Binder design against a Bradyrhizobium PqqD family protein

Target, a PqqD family protein from Bradyrhizobium (possibly one domain of it): MALTTTVPQLISQQFDSEVVLANYQNGVYYNLDGSAAQIWLGLKANRTVEEIARALADTTGDDPASIAQAVQAFTDSMLAEGLIAEGTADARLETWAPVLSGAFVTPEFQRFDNLRELLLMDPVHDAGEEGWPLREPHDG

Starting antibody Fv, with heavy (H:) and light (L:) chains each numbered sequentially and target residues left unprefixed: VH: EVQLQQSGPELVKPGASVKISCKASGYIFTHFFMNWVKQSHGKNLEWIGLIRPKKGNARYNQKFKGKATLTVDKSSRTAYMELLSLTSEDSAVYYCARMTWLTTSLDVWGAGTTVTVSS VL: DIQMTQTTSSLSASLGDRVTISCRASQDVEYYLHWYQQKPDGTVNLLIFYSYILQSGVPSRFSGSGSGTDYSLTISNLEQEDIATYFCQQGYYVPVTFGGGTKLEIK

A model of the two together, with the target as the first chain:
């Protein structure tokens, strides 16, 4: 099954190790951190569920079978929530690997229905001095 | 109502400095980035940089490092831009504009401040 | 720096027409492409953000589309008040960059 992170009306923004997904059509947003953020970023990099699970197992050293089951379950929950869809949209990034410290934690997303309040907050307050919404170009 | 009120037009001599202001009202000043944009000859828009009012730190377009300095005064909800060592190339309209972190769009703009550099 | 190209610098159309303004980015900007209207008096308004999302208060005759490097703004059923210059802006990479603008006149 080919999955895409390109979903109409869904805006994604990454800062540090977290991902915020915002649906401007229904005013709902989601926070993904830890393993949840890395799974979503892996899908955005056009990696299969199997590739993502393998990379997480290699990175954390935890039981591959448990990780594979958790990644599949989380992917199913994102699909049901409309955070990803079936399709072919995402370009495959040449390199991708999860950025995690410590043991694998069961991925979950937090759902909030007050997007307007998010837009009025200072969401980069605790991200330190590098927490800008704009990215550096791909030059070293 | 969200508003950005910019200071009035400036006529300055080459080599001088000018500091223009942008007073914000109708929203929580520290929750948005304040941007500055230069418009030359009523045409080209160039991003100068942005400042995070919460912490007072700024990020600049490399082209304007050394030319522009961005600051804020949280108590008066005012952002400032100082332009140094003015030349005729600095004659332009300068806008302040509010940026939301999630979308990076400039959703509210000031009316602009005309800076004219002439001898 | 990401170059934003609006190949049409000036455009003339009739009331009621449908026009499309194109914007090309030199690299993929991941839908962080925004459209602005600058009225003749210098007033600048956000029309469309994130390629296709209509800003609150903007008439539905404005729409946006595109992804990757190619984006467009469409104005249907042109009205007199649409006389303006239209700019695209990418907000994905630093520095923020703008297109050269497309001036719309109604003949």
């Amino acid at each position: 099954m080919a999955l895409t992170t390109t979903v109409p009306q869904l805006i994604s923004q990454q800062f540090d190790s977290e991902v915020v997904l915002a649906n401007y059509q229904n005013g709902v947003y989601y926070n993904l951190d830890g393993s949840a953020a890395q799974i979503w970023l892996g899908l955005k990099a056009n990696r299969t569920v199997e590739e993502i699970a393998r990379a997480l197992a290699d990175t954390t050293g935890d039981d591959p079978a448990s990780i594979a089951q958790a990644v599949q379950a989380f992917t199913d929950s994102m699909l049901a929530e409309g955070l990803i869809a079936e399709g072919t949209a995402d370009a495959r990034l040449e390199t991708w690997a999860p950025v995690l410290s410590g043991a694998f934690v069961t991925p979950e997303f937090q759902r909030f229905d007050n997007l307007r309040e998010l837009l009025l907050m200072d969401p980069v307050h605790d991200a330190g001095e590098e927490g800008w919404p704009l990215r550096e170009p791909h030059d070293g | 109502e969200v508003q950005l009120q910019q200071s009035g037009p400036e006529l300055v001599k080459p080599g001088a400095s000018v500091k223009i202001s942008c007073k914000a009202s109708g929203y929580i000043f520290t929750h948005f980035f304040m941007n500055w944009v230069k418009q030359s000859h009523g045409k080209n828009l160039e991003w100068i940089g942005l400042i995070r009012p919460k912490k007072g730190n700024a990020r600049y377009n490399q082209k304007f490092k050394g030319k522009a300095t961005l600051t804020v005064d949280k108590s008066s909800r005012t952002a400032y831009m100082e332009l140094l060592s003015l030349t005729s190339e600095d004659s332009a309209v300068y806008y302040c504009a509010r940026m939301t972190w999630l979308t990076t769009s400039l959703d509210v703009w000031g009316a602009g401040t005309t800076v004219t550099v002439s001898s | 720096d990401i170059q934003m190209t609006q190949t049409t610098s000036s455009l003339s159309a009739s009331l009621g027409d449908r026009v499309t303004i194109s914007c090309r980015a030199s690299q993929d900007v991941e839908y962080y492409l925004h459209w602005y209207q600058q009225k003749p008096d210098g007033t600048v308004n956000l029309l469309i953000f994130y390629s296709y999302i209509l800003q609150s208060g903007v008439p539905s005759r404005f729409s946006g589309s595109g992804s990757g490097t190619d984006y467009s703004l469409t104005i249907s059923n042109l009205e007199q008040e649409d006389i303006a210059t239209y700019f695209c802006q990418q907000g994905y990479y630093v520095p923020v960059t703008f297109g050269g603008g497309t001036k719309l006149e109604i003949k």

All structures and binding effects were computed, not measured.

Trial 1 was H:N57->L + L:I53->R. Per the model, it probably lowered affinity. H:N57 in CDR-H2 had rested against target W132, and L:I53 in CDR-L2 against Q9 and I11. A charged arginine may suit the nonpolar I11 poorly, but the variant could not be placed reliably, so its contacts were unknown. Neither change was kept.

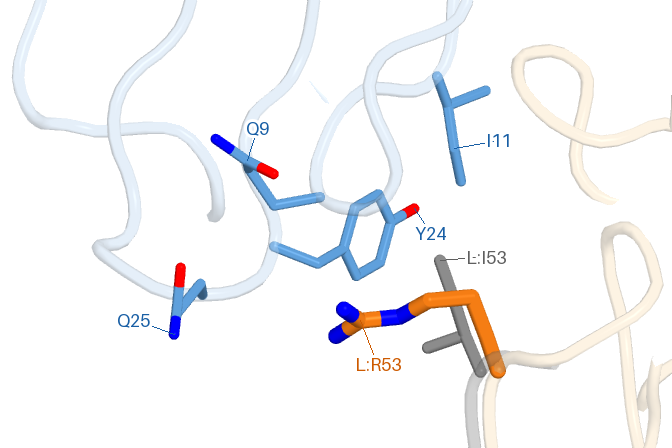
L:I53->R near target Q9, I11 and Y24, with the old side chain gray, the new one orange and target residues blue. Throughout, dashed lines are the polar contacts of just the one model drawn; some don't hold up in repeat predictions, and the text doesn't count them.

Trial 2 was H:F32->M. Predicted outcome: about the same affinity. The CDR-H1 phenylalanine had leaned on target L120, while methionine only grazed L119 and L120. Close aromatic contact seemed unnecessary at this nonpolar spot. H:F32 stayed.

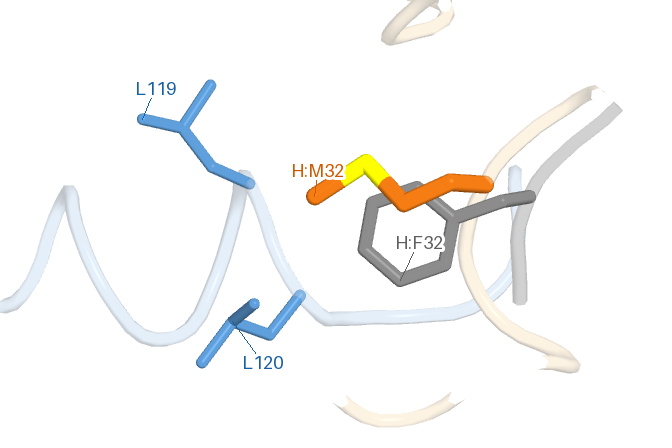
H:F32->M beside target L119 and L120.

Trial 3 was H:K55->N + H:L102->N + L:Y31->D + L:I53->L. As a result, predicted affinity fell. H:K55 had hydrogen-bonded to the target H125 backbone, H:L102 in CDR-H3 had met Q13, Y24 and L119, L:Y31 had touched T6, and L:I53 had touched Q9 and I11. Placing a polar amide in the largely hydrophobic site of H:102 was one plausible cost, though no dependable structure emerged. The set was dropped.

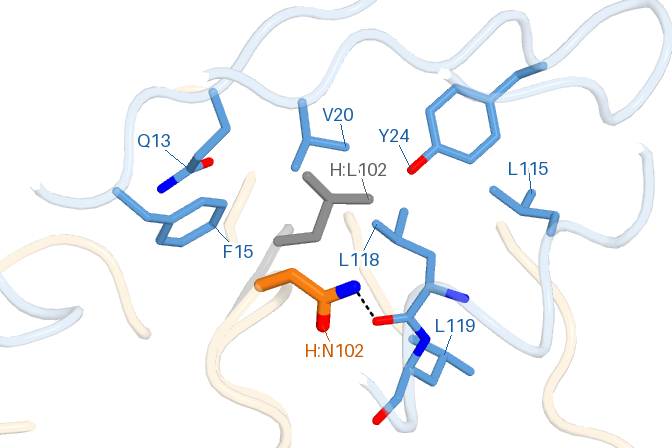
H:L102->N among target Q13, V20, Y24, L118 and L119.

Trial 4 was L:E30->D + L:Y32->F + L:Y93->W + L:V94->S. The model indicated a probable rise in affinity. In CDR-L1, L:D30 preserved the salt bridge to target K44, and L:F32 traded the tyrosine's hydrogen bond to the S12 backbone for contact with Q13. In CDR-L3, L:W93 lay along R135, E136 and P137 as tyrosine had, perhaps helped by its broader ring. L:S94 lost contact with E136 but kept the backbone hydrogen bond to R135, which needs no large side chain. No change could be credited alone, and together they became the best design so far.

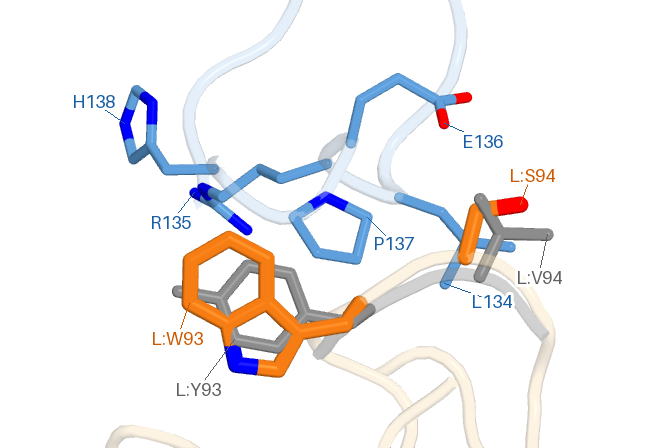
L:Y93->W and L:V94->S along target L134 to H138.

Trial 5 was H:F33->Y + L:Y50->E + L:Y52->F + L:Y92->F. Predicted outcome: a large loss of affinity. H:F33 had contacted target W132 and P133, L:Y50 had covered I11, L:Y52 had touched Q9, and L:Y92 had lain against R135 with a backbone hydrogen bond. The new arrangement was uncertain. Glutamate beside I11, or an added hydroxyl near W132 and P133, may have disturbed nonpolar surfaces. All were discarded.

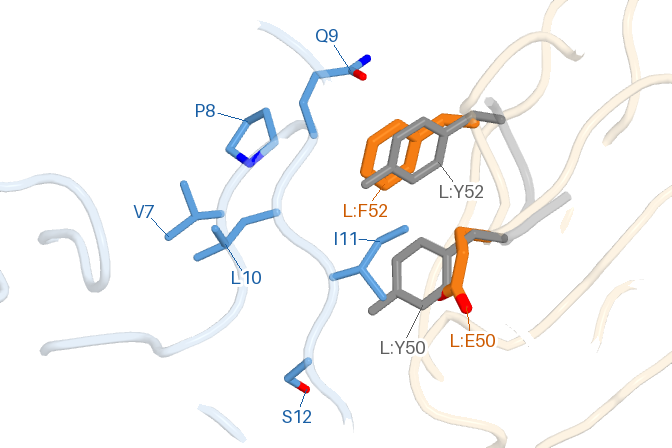
L:Y52->F and L:Y50->E near target V7 to S12.

Trial 6 was H:R52->L + H:N57->W + H:T104->W + L:Y50->S. With these changes, computed affinity dropped sharply. H:R52 in CDR-H2 had formed a salt bridge with target D122, hydrogen-bonded to the V124 backbone and lain against W132. Leucine could supply neither polar interaction. Tryptophans may also have crowded the spaces where H:N57 met W132 and H:T104 met P133 and L134, while serine removed the ring covering I11. The model found no trustworthy placement, and nothing was kept.

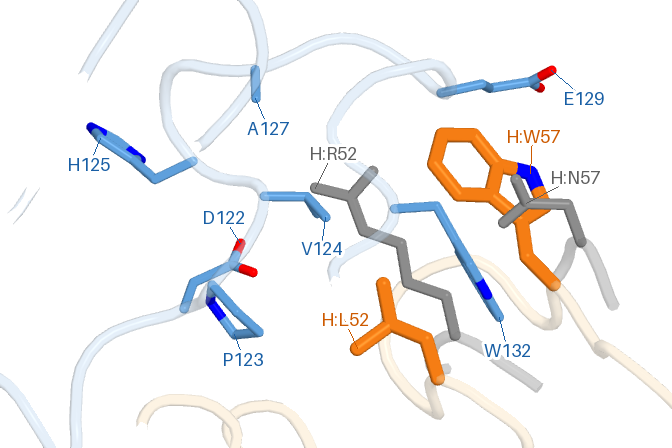
H:R52->L and H:N57->W near target D122, V124 and W132.

Trial 7 was H:L102->P + L:F32->L + L:I53->L + L:G91->M. Per the model, it probably lowered affinity greatly. H:L102 had sat among target Q13, V20, Y24 and L119, with a backbone hydrogen bond to Q13. Proline is shorter and lacks a backbone NH, so it may have spoiled this fit. L:F32 had contacted Q13, L:I53 had met I11 and Y24, and L:G91 had skimmed L134, possibly leaving no room for methionine. The new contacts could not be established, and the set was dropped.

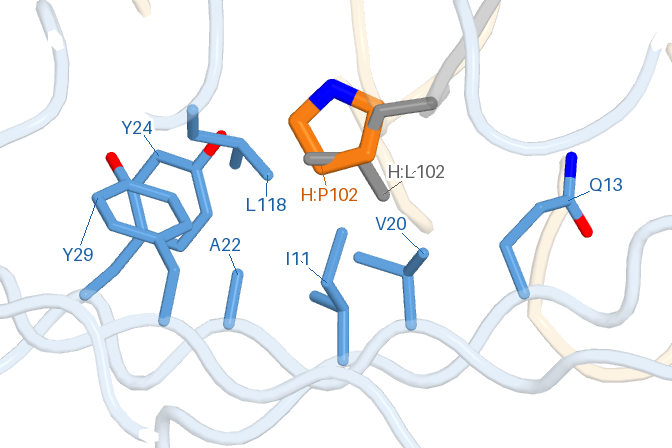
H:L102->P among target I11, Q13, V20, A22 and Y24.

Trial 8 was H:R52->V + L:G91->E. Predicted outcome: much weaker affinity. Valine could not reproduce the arginine's polar bonds to target D122 and V124 or match its reach along W132. Glutamate put bulk and charge where glycine had just reached the hydrophobic L134. Either could have been responsible, and the binding geometry was unresolved. Both were discarded.

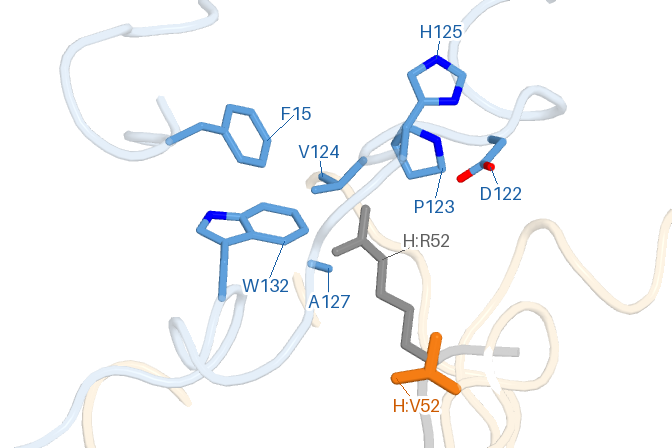
H:R52->V near target D122, V124 and W132.

Trial 9 was H:H31->N + H:K54->S. As a result, predicted affinity was essentially unmoved. H:N31 in CDR-H1 reproduced the histidine's contacts with target L120 and M121, including the hydrogen bond to the L120 backbone. H:S54 hydrogen-bonded to D122, which lysine had only brushed, but the H:R52 salt bridge to D122 disappeared. These effects may have cancelled. The pair was not adopted.

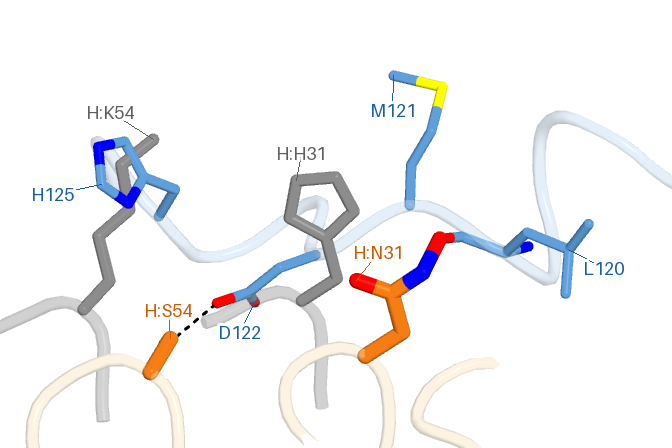
H:H31->N and H:K54->S near target L120, M121, D122 and H125.

Trial 10 was H:R52->S + H:T103->Q + L:Y50->F + L:I53->P. The model pointed to a steep fall in affinity. Serine was probably too short to replace the arginine against target D122, V124 and W132. The other changes bordered I11, which L:Y50 and L:I53 had contacted and H:T103 had approached, and proline may have distorted CDR-L2. No reliable structure was obtained, and none was kept.

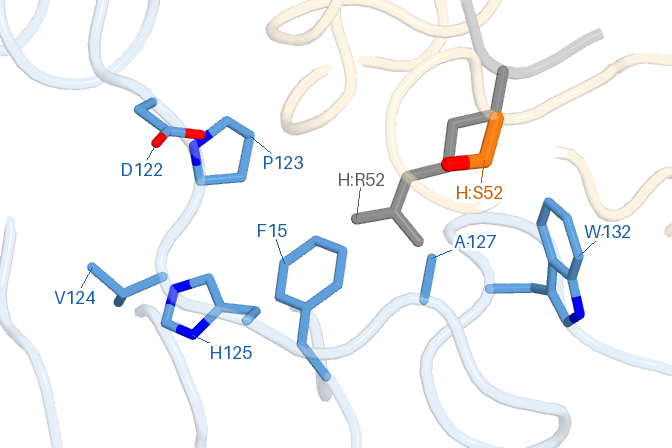
H:R52->S near target D122, V124 and W132.

Trial 11 was L:Y52->I. Predicted outcome: no appreciable change in affinity. The CDR-L2 tyrosine had rested on target Q9, which isoleucine scarcely reached, suggesting the ring contributed little. The H:R52 salt bridge to D122 vanished here too, so the arginine's value may not lie in that bond alone. L:Y52 stayed.

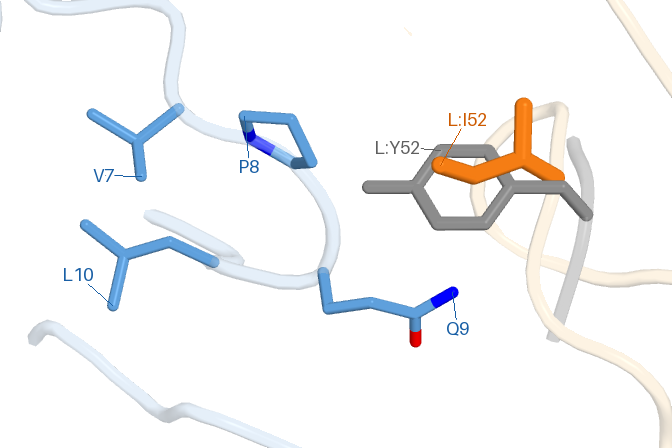
L:Y52->I beside target V7 to L10.

Trial 12 was H:L102->F + L:V96->A. With this pair, predicted affinity rose. H:F102 kept the backbone hydrogen bond to target Q13 and contacts with Q13, V20 and L119, gave up Y24, and newly reached I11, A22 and L118. The larger ring appeared to fill the hollow between the target's strands and helix more fully. L:A96 in CDR-L3 drew back from L134, while H:L50 and H:M99 gained P133 and H:R59 formed a salt bridge with E129. H:H31 lost its L120 hydrogen bond and M121 contact, and L:W93 lost E136. Both changes entered the best design so far, their separate effects unknown.

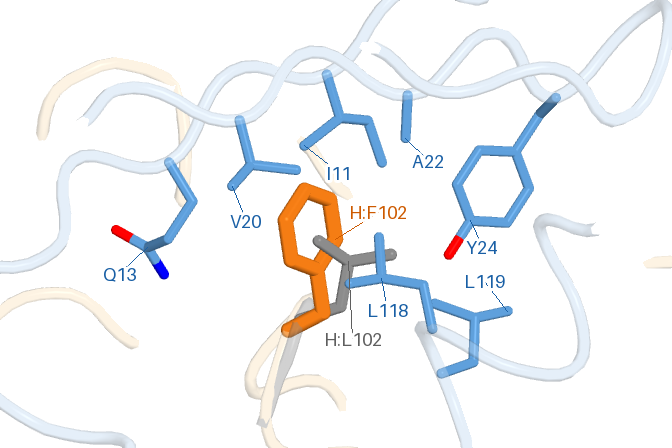
H:L102->F among target I11, Q13, V20, A22, L118 and L119.

Trial 13 was H:H31->N + L:Y52->T. Per the model, it probably boosted affinity. H:N31 touched target L120 as histidine had. L:Y52 had by now been contacting T6 and P8 and hydrogen-bonding to the V7 and L10 backbones, whereas threonine only grazed Q9. L:I53 gained Y24, and L:Y50 lost a hydrogen bond to S12. These contacts did not explain the gain. Both changes were carried forward.

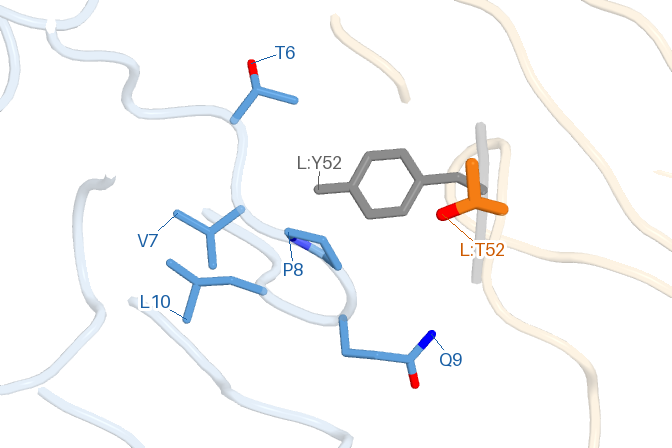
L:Y52->T beside target T6 to L10.

Trial 14 was H:I28->D + L:Q55->E. Predicted outcome: a gain of affinity. Neither position, in CDR-H1 and CDR-L2 respectively, touched the target consistently before or after. An indirect effect of charge or loop shape was possible, but the contacts offered no explanation. Both were kept.

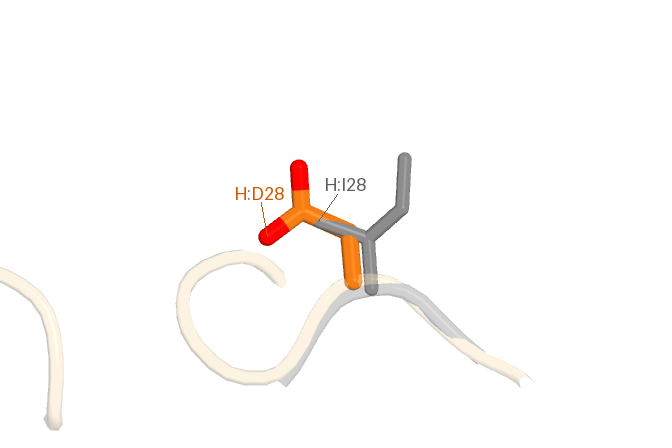
H:I28->D, with no target residue close enough to be drawn.

Trial 15 was H:T100->I. As a result, predicted affinity increased. The CDR-H3 threonine had pressed against target L119, yet isoleucine made only glancing contact with it. Meanwhile H:F33 gained P123, so the more hydrophobic side chain may have helped by settling neighbouring loops. The change was kept.

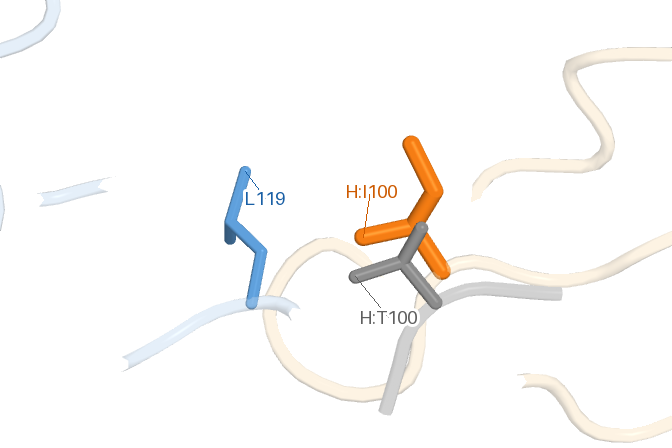
H:T100->I beside target L119.

The best design overall combined trials 4, 12, 13, 14 and 15. It had a confidently modelled interface and far higher predicted affinity than the start.

Final design: VH: EVQLQQSGPELVKPGASVKISCKASGYDFTNFFMNWVKQSHGKNLEWIGLIRPKKGNARYNQKFKGKATLTVDKSSRTAYMELLSLTSEDSAVYYCARMIWFTTSLDVWGAGTTVTVSS VL: DIQMTQTTSSLSASLGDRVTISCRASQDVDYFLHWYQQKPDGTVNLLIFYSTILESGVPSRFSGSGSGTDYSLTISNLEQEDIATYFCQQGYWSPATFGGGTKLEIK

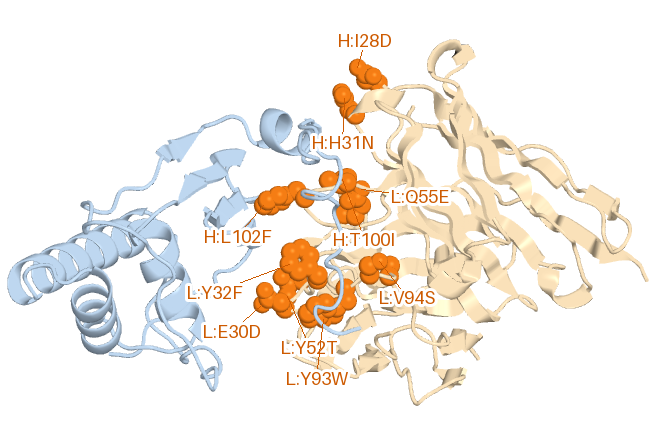
The final complex, with the target pale blue, the binder pale orange and side chains that differ from the start as orange spheres.

The predictions favor large aromatics at the tip of CDR-H3: H:F102 among target I11, F15, V20, A22, L118 and L119, and H:W101 against F15, L118 and P123, hydrogen-bonding to the nearby backbone. Isoleucine is preferred to threonine at H:100. Target W132, P133 and L134 are matched by largely nonpolar surfaces from H:F33, H:W47, H:L50, H:M99 and H:T104, and target I11 by L:F49, L:Y50 and L:I53.

The favored charge pairs are H:R52 with D122, H:R59 with E129 and L:D30 with K44. CDR-L3 holds R135 through backbone hydrogen bonds from L:Y92 and L:S94, with L:W93 alongside. H:31, H:32 and L:52 appear more tolerant, and acidic residues at H:28 and L:55 were favored as a pair.

The predictions argue against replacing H:R52 with shorter uncharged residues, putting asparagine or proline at H:102, enlarging L:G91, or altering L:Y50 and L:I53. Each was tried only alongside other changes, so these cautions remain inferences.